# Nanobody variants against a bacterial ABM domain-containing protein

Target sequence: MQAHTEALEITTFRLQDCTWRTFLRANAEVDAWLRRQPGFRWRRIARRRDGTVVDMLLWDSVAHGTAAARRLMRELRGAAIHALIDPNTVSWDIAPVQHVSGEARDGREADAETETDSLAA

Starting nanobody sequence: QWQLVESGGGLVQAGGSLRLSCTASGFTLSDYVTGWYRQTAGNEREWVAFITSGGSTYYADSVKGRFTISRDNAKNTVYLQMNSLKPEDTAVYYCATSRFSSARYTRYWGQGTPVTVSS

Folding the sequences together gives this model.
Amino acid sequence: MQAHTEALEITTFRLQDCTWRTFLRANAEVDAWLRRQPGFRWRRIARRRDGTVVDMLLWDSVAHGTAAARRLMRELRGAAIHALIDPNTVSWDIAPVQHVSGEARDGREADAETETDSLAA
Amino acid sequence: QWQLVESGGGLVQAGGSLRLSCTASGFTLSDYVTGWYRQTAGNEREWVAFITSGGSTYYADSVKGRFTISRDNAKNTVYLQMNSLKPEDTAVYYCATSRFSSARYTRYWGQGTPVTVSS
């Protein structure tokens, strides 16, 4: 039985001489594509002080994230973002989340217990 | 084996025009993002223009309105039409295509074609 733990995908890279605004504009296509992928939860993009971009994606599982990465290589291989990233600086990994602290901001503390009660016979 | 071959560089007076060509072999250009970069002595390569697989075009601010990128799928060729050339456009121009495979980006480069714009 495989773990059902959500997974964090982290990609770090430097930009290829483009402005932050140009990079973000190119990401609209990626954001739209991601919203259609099975198991996609959310995306956060941050920049370090040295200009390194940290692109973080949360997936329902490692399997969802790795499948999406393969589909991205086929379906978005011609997308603008690939011209804007310095390929010699790319680091990619995905890992199952092993610890969570804090609450979701959408207030979901009570969801699971209510659902299981209704189907017990 | 992927190859990119540029042509069309040369010497031109300021205000003049040139058209650069980049022909690919071993792969279909329109499946990838392809574009032009340029390099002056002692500097890193800077992007100039690129065209997506869907045909959308992007330009660096320094060339917008003067340069036009286009693609001919039948000839597997990307063009850079350079108008209103300035001395600061002098550089070696490189064609490049980015390939994303197995979580790695690889950028394939041509040999470069030198462009000199005299004042």

The site on this ABM domain-containing protein centred on the helix and loops running from Arg77 to Pro87. Binder Val33, Phe50 and Thr52 covered a nonpolar patch formed by target Ala80, Ala83 and Leu84, while CDR3 gathered around target His82. Binder Asp31 formed a salt bridge with target Arg77, and the nanobody framework met the target loop from Gln16 to Cys18.

All structures and binding changes described here were computed, not measured. Residues are numbered sequentially along each chain, without an antibody numbering scheme. Each variant was built on and compared with the current lead, initially the starting nanobody.

## 1. Serine 53 to tyrosine

Changing binder serine 53 to tyrosine moved predicted binding sharply downward. In CDR2, Ser53 had rested against target Gly78, with a hydrogen bond joining their backbones. The variant could not be placed reliably, so its contacts could not show why the larger side chain fared badly in this setting.

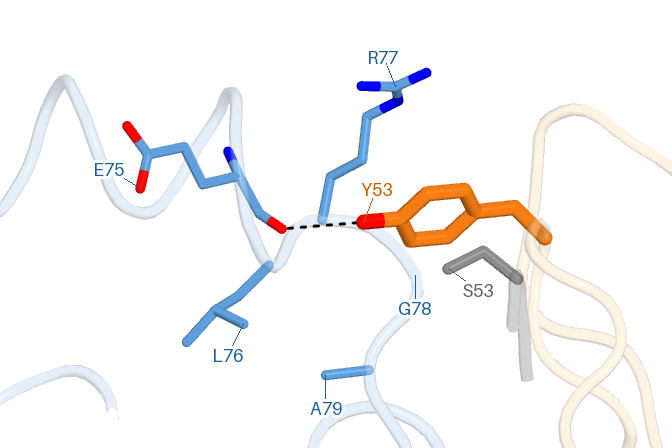
Serine 53 to tyrosine near target Glu75 to Ala79, with the old side chain gray, the new one orange and target residues blue. Here and below, any dashes link polar atoms that lie close in one sampled model; only those that persist from model to model count as bonds in the text.

## 2. Aspartate 31 to glutamine, tyrosine 105 to phenylalanine

For aspartate 31 to glutamine with tyrosine 105 to phenylalanine, the prediction was essentially unchanged binding, and the current lead stayed. In CDR1, Gln31 replaced the salt bridge to target Arg77 with a hydrogen bond. In CDR3, Phe105 lost contact with target His82 but still lay against Ile85, Pro87 and Val90. Binder Phe100 gained contact with target Arg77, which may have offset these losses.

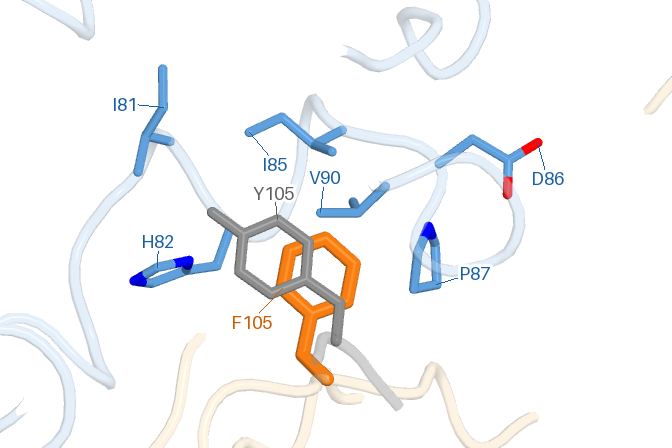
Tyrosine 105 to phenylalanine beside target His82, Ile85, Pro87 and Val90.

## 3. Serine 53 to lysine

With serine 53 changed to lysine, modelled engagement of the target waned greatly. A long, positive side chain replaced the small one beside target Gly78. Repulsion from nearby target Arg77 is conceivable, but there was no dependable structure to check it against.

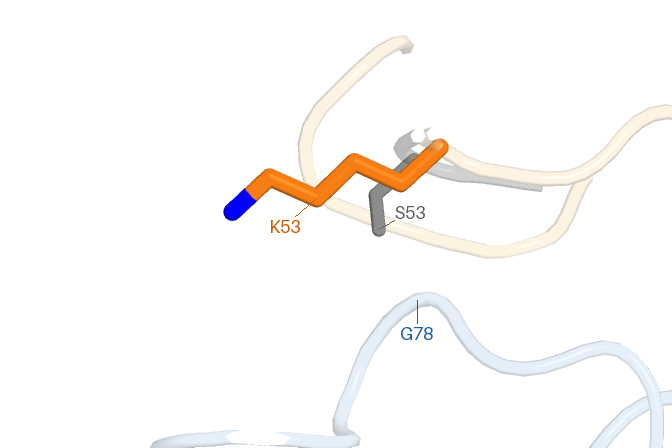
Serine 53 to lysine beside target Gly78.

## 4. Threonine 52 to leucine, arginine 107 to serine

Taking on threonine 52 to leucine and arginine 107 to serine brought a large predicted loss of binding. Binder Thr52 had touched target Ala80, while Arg107 in CDR3 had hydrogen-bonded to target Gln16 and the backbone of His82 and Ile85. Serine is probably too short to span that network, though the complex was uncertain and either substitution could have contributed.

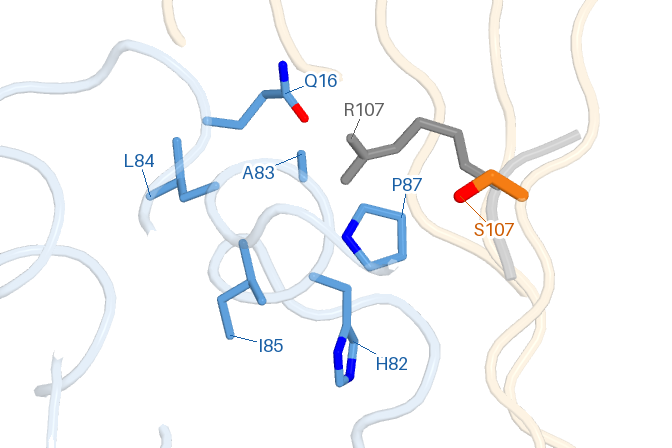
Arginine 107 to serine, laid onto the earlier design's pose, near target Gln16, His82, Ile85 and Pro87.

## 5. Arginine 107 to asparagine

With arginine 107 changed to asparagine, binding was expected to be much poorer. No convincing bound arrangement emerged, and here the loss traced to one substitution. Asparagine can donate hydrogen bonds, but it presumably lacked the reach and broad charged tip that let arginine link target Gln16 with the backbone around His82.

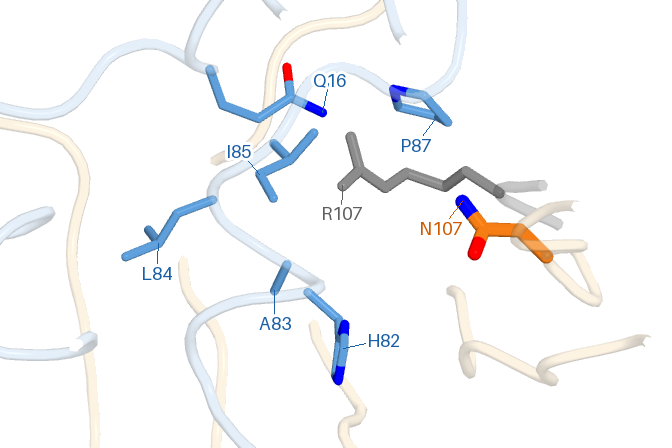
Arginine 107 to asparagine near target Gln16, His82, Ile85 and Pro87.

## 6. Serine 53 to glycine, tyrosine 58 to lysine

The computed interface for serine 53 to glycine with tyrosine 58 to lysine was far worse than that of the current lead. These CDR2 residues had contacted target Gly78 and Ala80, respectively. Glycine may have loosened the loop, and lysine may have been repelled by target Arg25, but the variant's placement was too uncertain to tell.

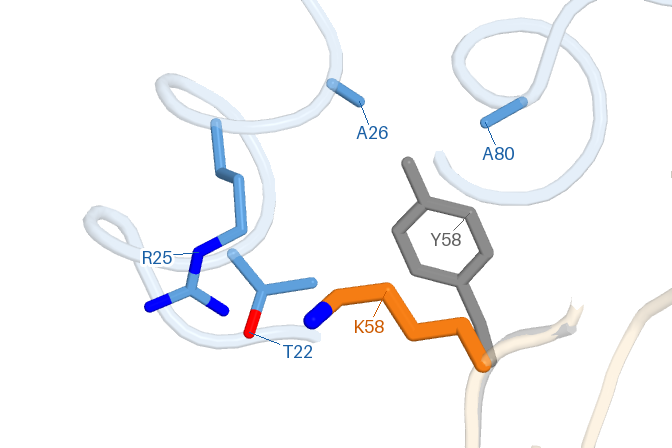
Tyrosine 58 to lysine, laid onto the earlier design's pose, near target Thr22, Arg25, Ala26 and Ala80.

## 7. Tyrosine 105 to leucine

Changing tyrosine 105 to leucine moved predicted binding upward, and this variant became the current lead. Leu105 gave up the hydrogen bond to target His82 and the contact with Val90, yet still nestled against His82, Ile85 and Pro87. Binder Val33 also picked up target Ala79. The fit of a compact nonpolar side chain apparently mattered more than the hydrogen bond.

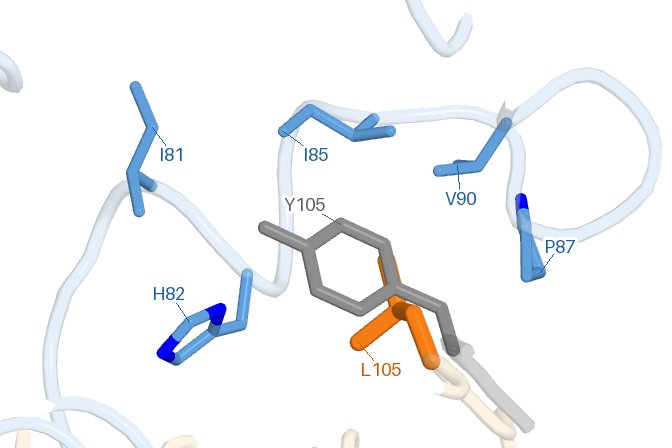
Tyrosine 105 to leucine among target His82, Ile85, Pro87 and Val90.

## 8. Valine 33 to threonine, serine 53 to aspartate

For valine 33 to threonine with serine 53 to aspartate, the prediction was greatly weakened binding. Val33 in CDR1 had covered target Ala79, His82 and Ala83. Burying a hydroxyl there, or a charge beside target Gly78, could be costly, but without a trustworthy complex the cause remained open.

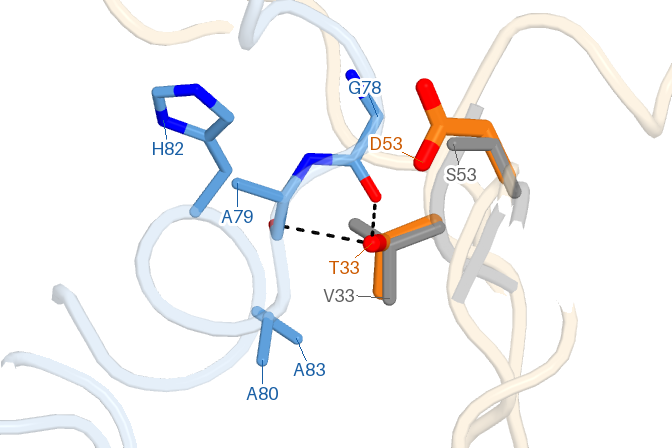
Valine 33 to threonine and serine 53 to aspartate near target Gly78, Ala79, His82 and Ala83.

## 9. Phenylalanine 100 to leucine, alanine 103 to methionine

With phenylalanine 100 to leucine and alanine 103 to methionine, modelled engagement intensified, and both CDR3 substitutions were carried forward. Leu100 kept contact with target Met73 and His82 while releasing Leu72. Binder Ala103 had only grazed target Met73, whereas methionine reached Ala69, Met73 and Trp92. Filling this hydrophobic patch is a plausible explanation, although neither substitution was tested alone.

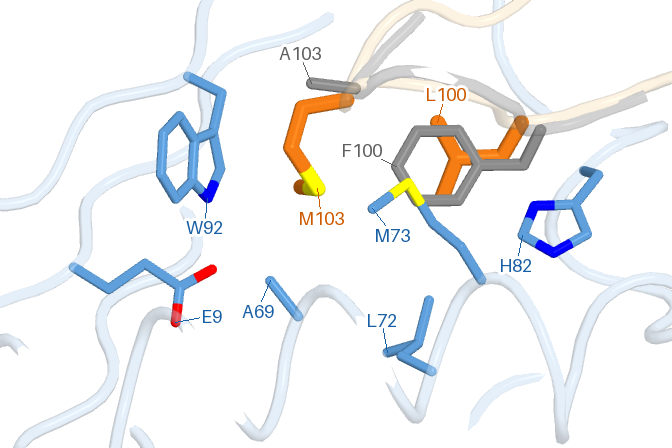
Phenylalanine 100 to leucine and alanine 103 to methionine near target Ala69, Leu72, Met73, His82 and Trp92.

## 10. Methionine 103 to glycine, leucine 105 to tyrosine

Taking on methionine 103 to glycine and leucine 105 to tyrosine caused a large loss of predicted binding. Gly103 made no consistent contact, giving up target Ala69, Met73 and Trp92. Binder Tyr105 regained its hydrogen bond to target His82 but lost Ile85. The polar gain seemingly could not repay the lost nonpolar packing.

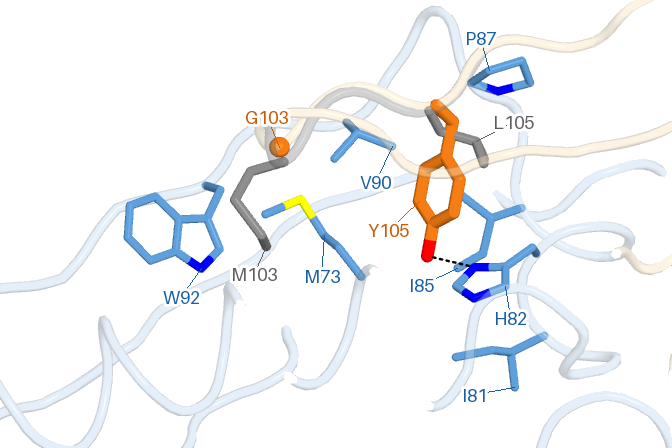
Methionine 103 to glycine and leucine 105 to tyrosine near target Met73, His82, Pro87 and Trp92.

## 11. Threonine 52 to proline, leucine 100 to phenylalanine

With threonine 52 to proline and leucine 100 to phenylalanine, binding was expected to be poorer. Binder Pro52 still touched target Ala80, and binder Phe100 still met target Met73 and His82, so the contacts did not explain the decline.

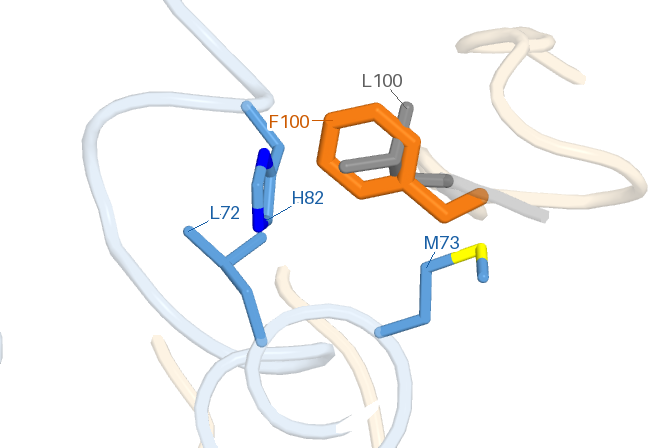
Leucine 100 to phenylalanine beside target Leu72, Met73 and His82.

## 12. Leucine 105 to phenylalanine

The computed interface for leucine 105 to phenylalanine was worse than that of the current lead. The ring kept leucine's partners and added target Val90. Elsewhere, however, binder Val33 lost target Ala79 and binder Tyr58 lost target Ala26, suggesting that the extra bulk altered how the nanobody sat.

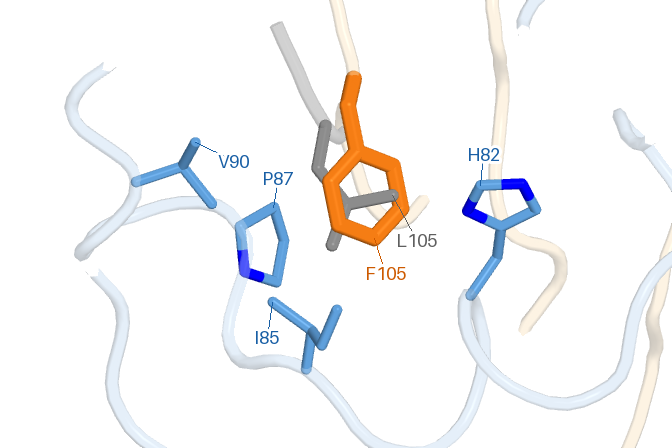
Leucine 105 to phenylalanine among target His82, Ile85, Pro87 and Val90.

## 13. Serine 53 to tyrosine, tyrosine 58 to aspartate

Changing serine 53 to tyrosine and tyrosine 58 to aspartate moved predicted binding upward, and the pair joined the current lead. Tyr53 kept the backbone hydrogen bond to target Gly78, leaned on Leu76, and hydrogen-bonded to Glu29 and the Glu75 backbone. Binder Asp58 exchanged packing against target Arg25, Ala26 and Ala80 for a salt bridge with Arg25. Binder Val33 also reached target Gly78, and binder Trp47 gained a backbone hydrogen bond with target Gln16.

The same tyrosine had fared badly in variant 1. Its effect therefore seemed to depend on Asp58, on the intervening CDR3 substitutions, or on both.

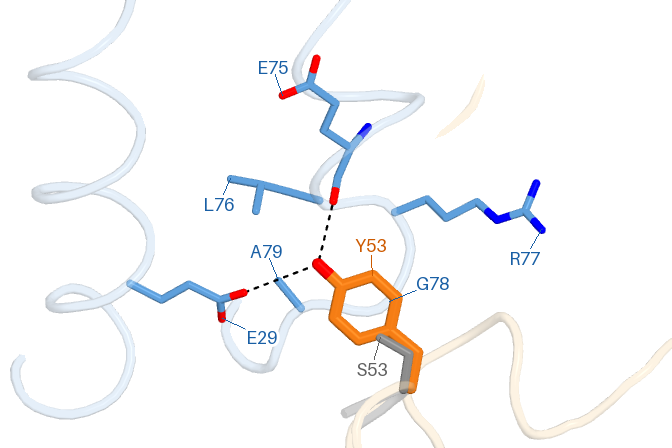
Serine 53 to tyrosine near target Glu29, Glu75, Leu76 and Gly78.

## 14. Methionine 103 to alanine, leucine 105 to tyrosine

For methionine 103 to alanine with leucine 105 to tyrosine, the prediction was weakened binding. Ala103 only brushed target Met73, and binder Arg107 stopped packing against target Ala83. Binder Tyr105 hydrogen-bonded to both the side chain and backbone of target His82, but again added polar contacts appeared not to compensate.

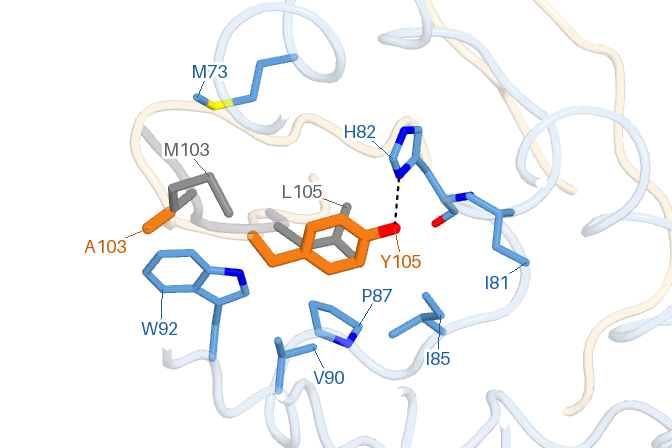
Methionine 103 to alanine and leucine 105 to tyrosine near target Met73, His82, Pro87 and Trp92.

## 15. Aspartate 31 to isoleucine, methionine 103 to alanine

With aspartate 31 to isoleucine and methionine 103 to alanine, modelled engagement fell steeply, leaving no reliable complex. Isoleucine cannot form a salt bridge with target Arg77, and alanine lacks methionine's reach across target Ala69, Met73 and Trp92. Weakening both regions at once may have been too much.

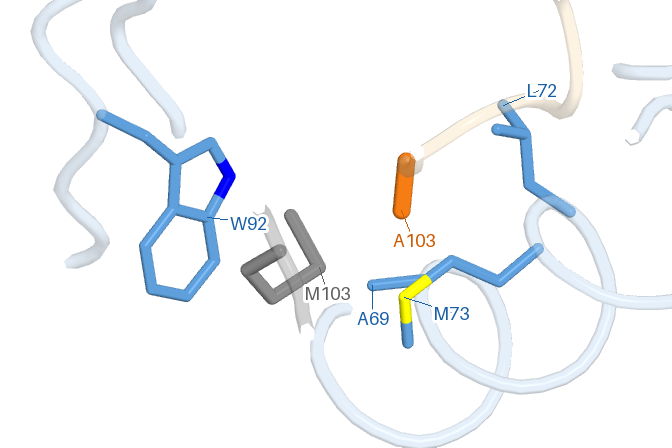
Methionine 103 to alanine, laid onto the earlier design's pose, near target Ala69, Leu72, Met73 and Trp92.

## 16. Threonine 52 to tryptophan

Taking on threonine 52 to tryptophan produced a large predicted loss of binding. The small threonine had sat against target Ala80, where an indole ring probably had too little room, though the variant could not be positioned well enough to confirm crowding.

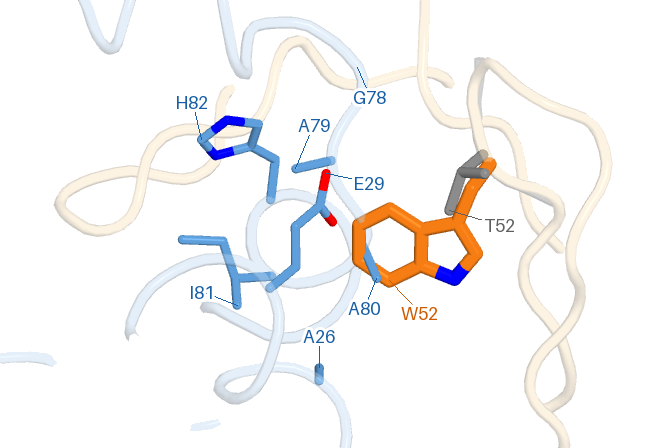
Threonine 52 to tryptophan, laid onto the earlier design's pose, near target Ala26, Glu29 and Gly78 to His82.

## The final design

Variant 13 ranked highest, with predicted binding far better than the start and a confidently modelled interface. It carried Tyr53, Asp58, Leu100, Met103 and Leu105.

Final sequence: QWQLVESGGGLVQAGGSLRLSCTASGFTLSDYVTGWYRQTAGNEREWVAFITYGGSTDYADSVKGRFTISRDNAKNTVYLQMNSLKPEDTAVYYCATSRLSSMRLTRYWGQGTPVTVSS

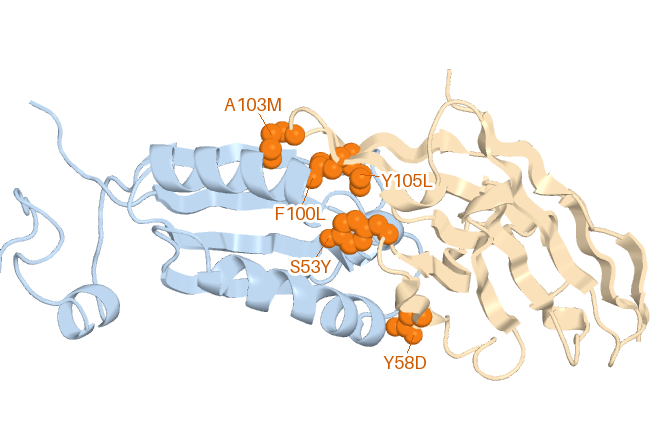
The whole final complex, with the target pale blue, the binder pale orange and side chains that differ from the start as orange spheres.

## What the predictions favored

In CDR3, the predictions favored aliphatic side chains: Leu100 against target Met73 and His82, Met103 across target Ala69, Met73 and Trp92, and Leu105 against target His82, Ile85 and Pro87. The evidence was clearest at binder position 105, where leucine beat both tyrosine and phenylalanine in single substitutions. Binder Val33, Phe50 and a small Thr52 covered the target's alanine-rich helix.

Around this core, the favored polar partners were binder Arg107 for target Gln16 and the nearby backbone, and binder Tyr53 and Asp58, introduced together, for target Glu29 and Arg25. Binder Asp31 paired with target Arg77, although glutamine was tolerated in one double substitution.

The predictions argued against shortening binder Arg107, enlarging Thr52, or changing Ser53 alone to lysine or tyrosine in the starting design. Trimming Met103 also looked unfavorable, though it was only tested alongside other substitutions.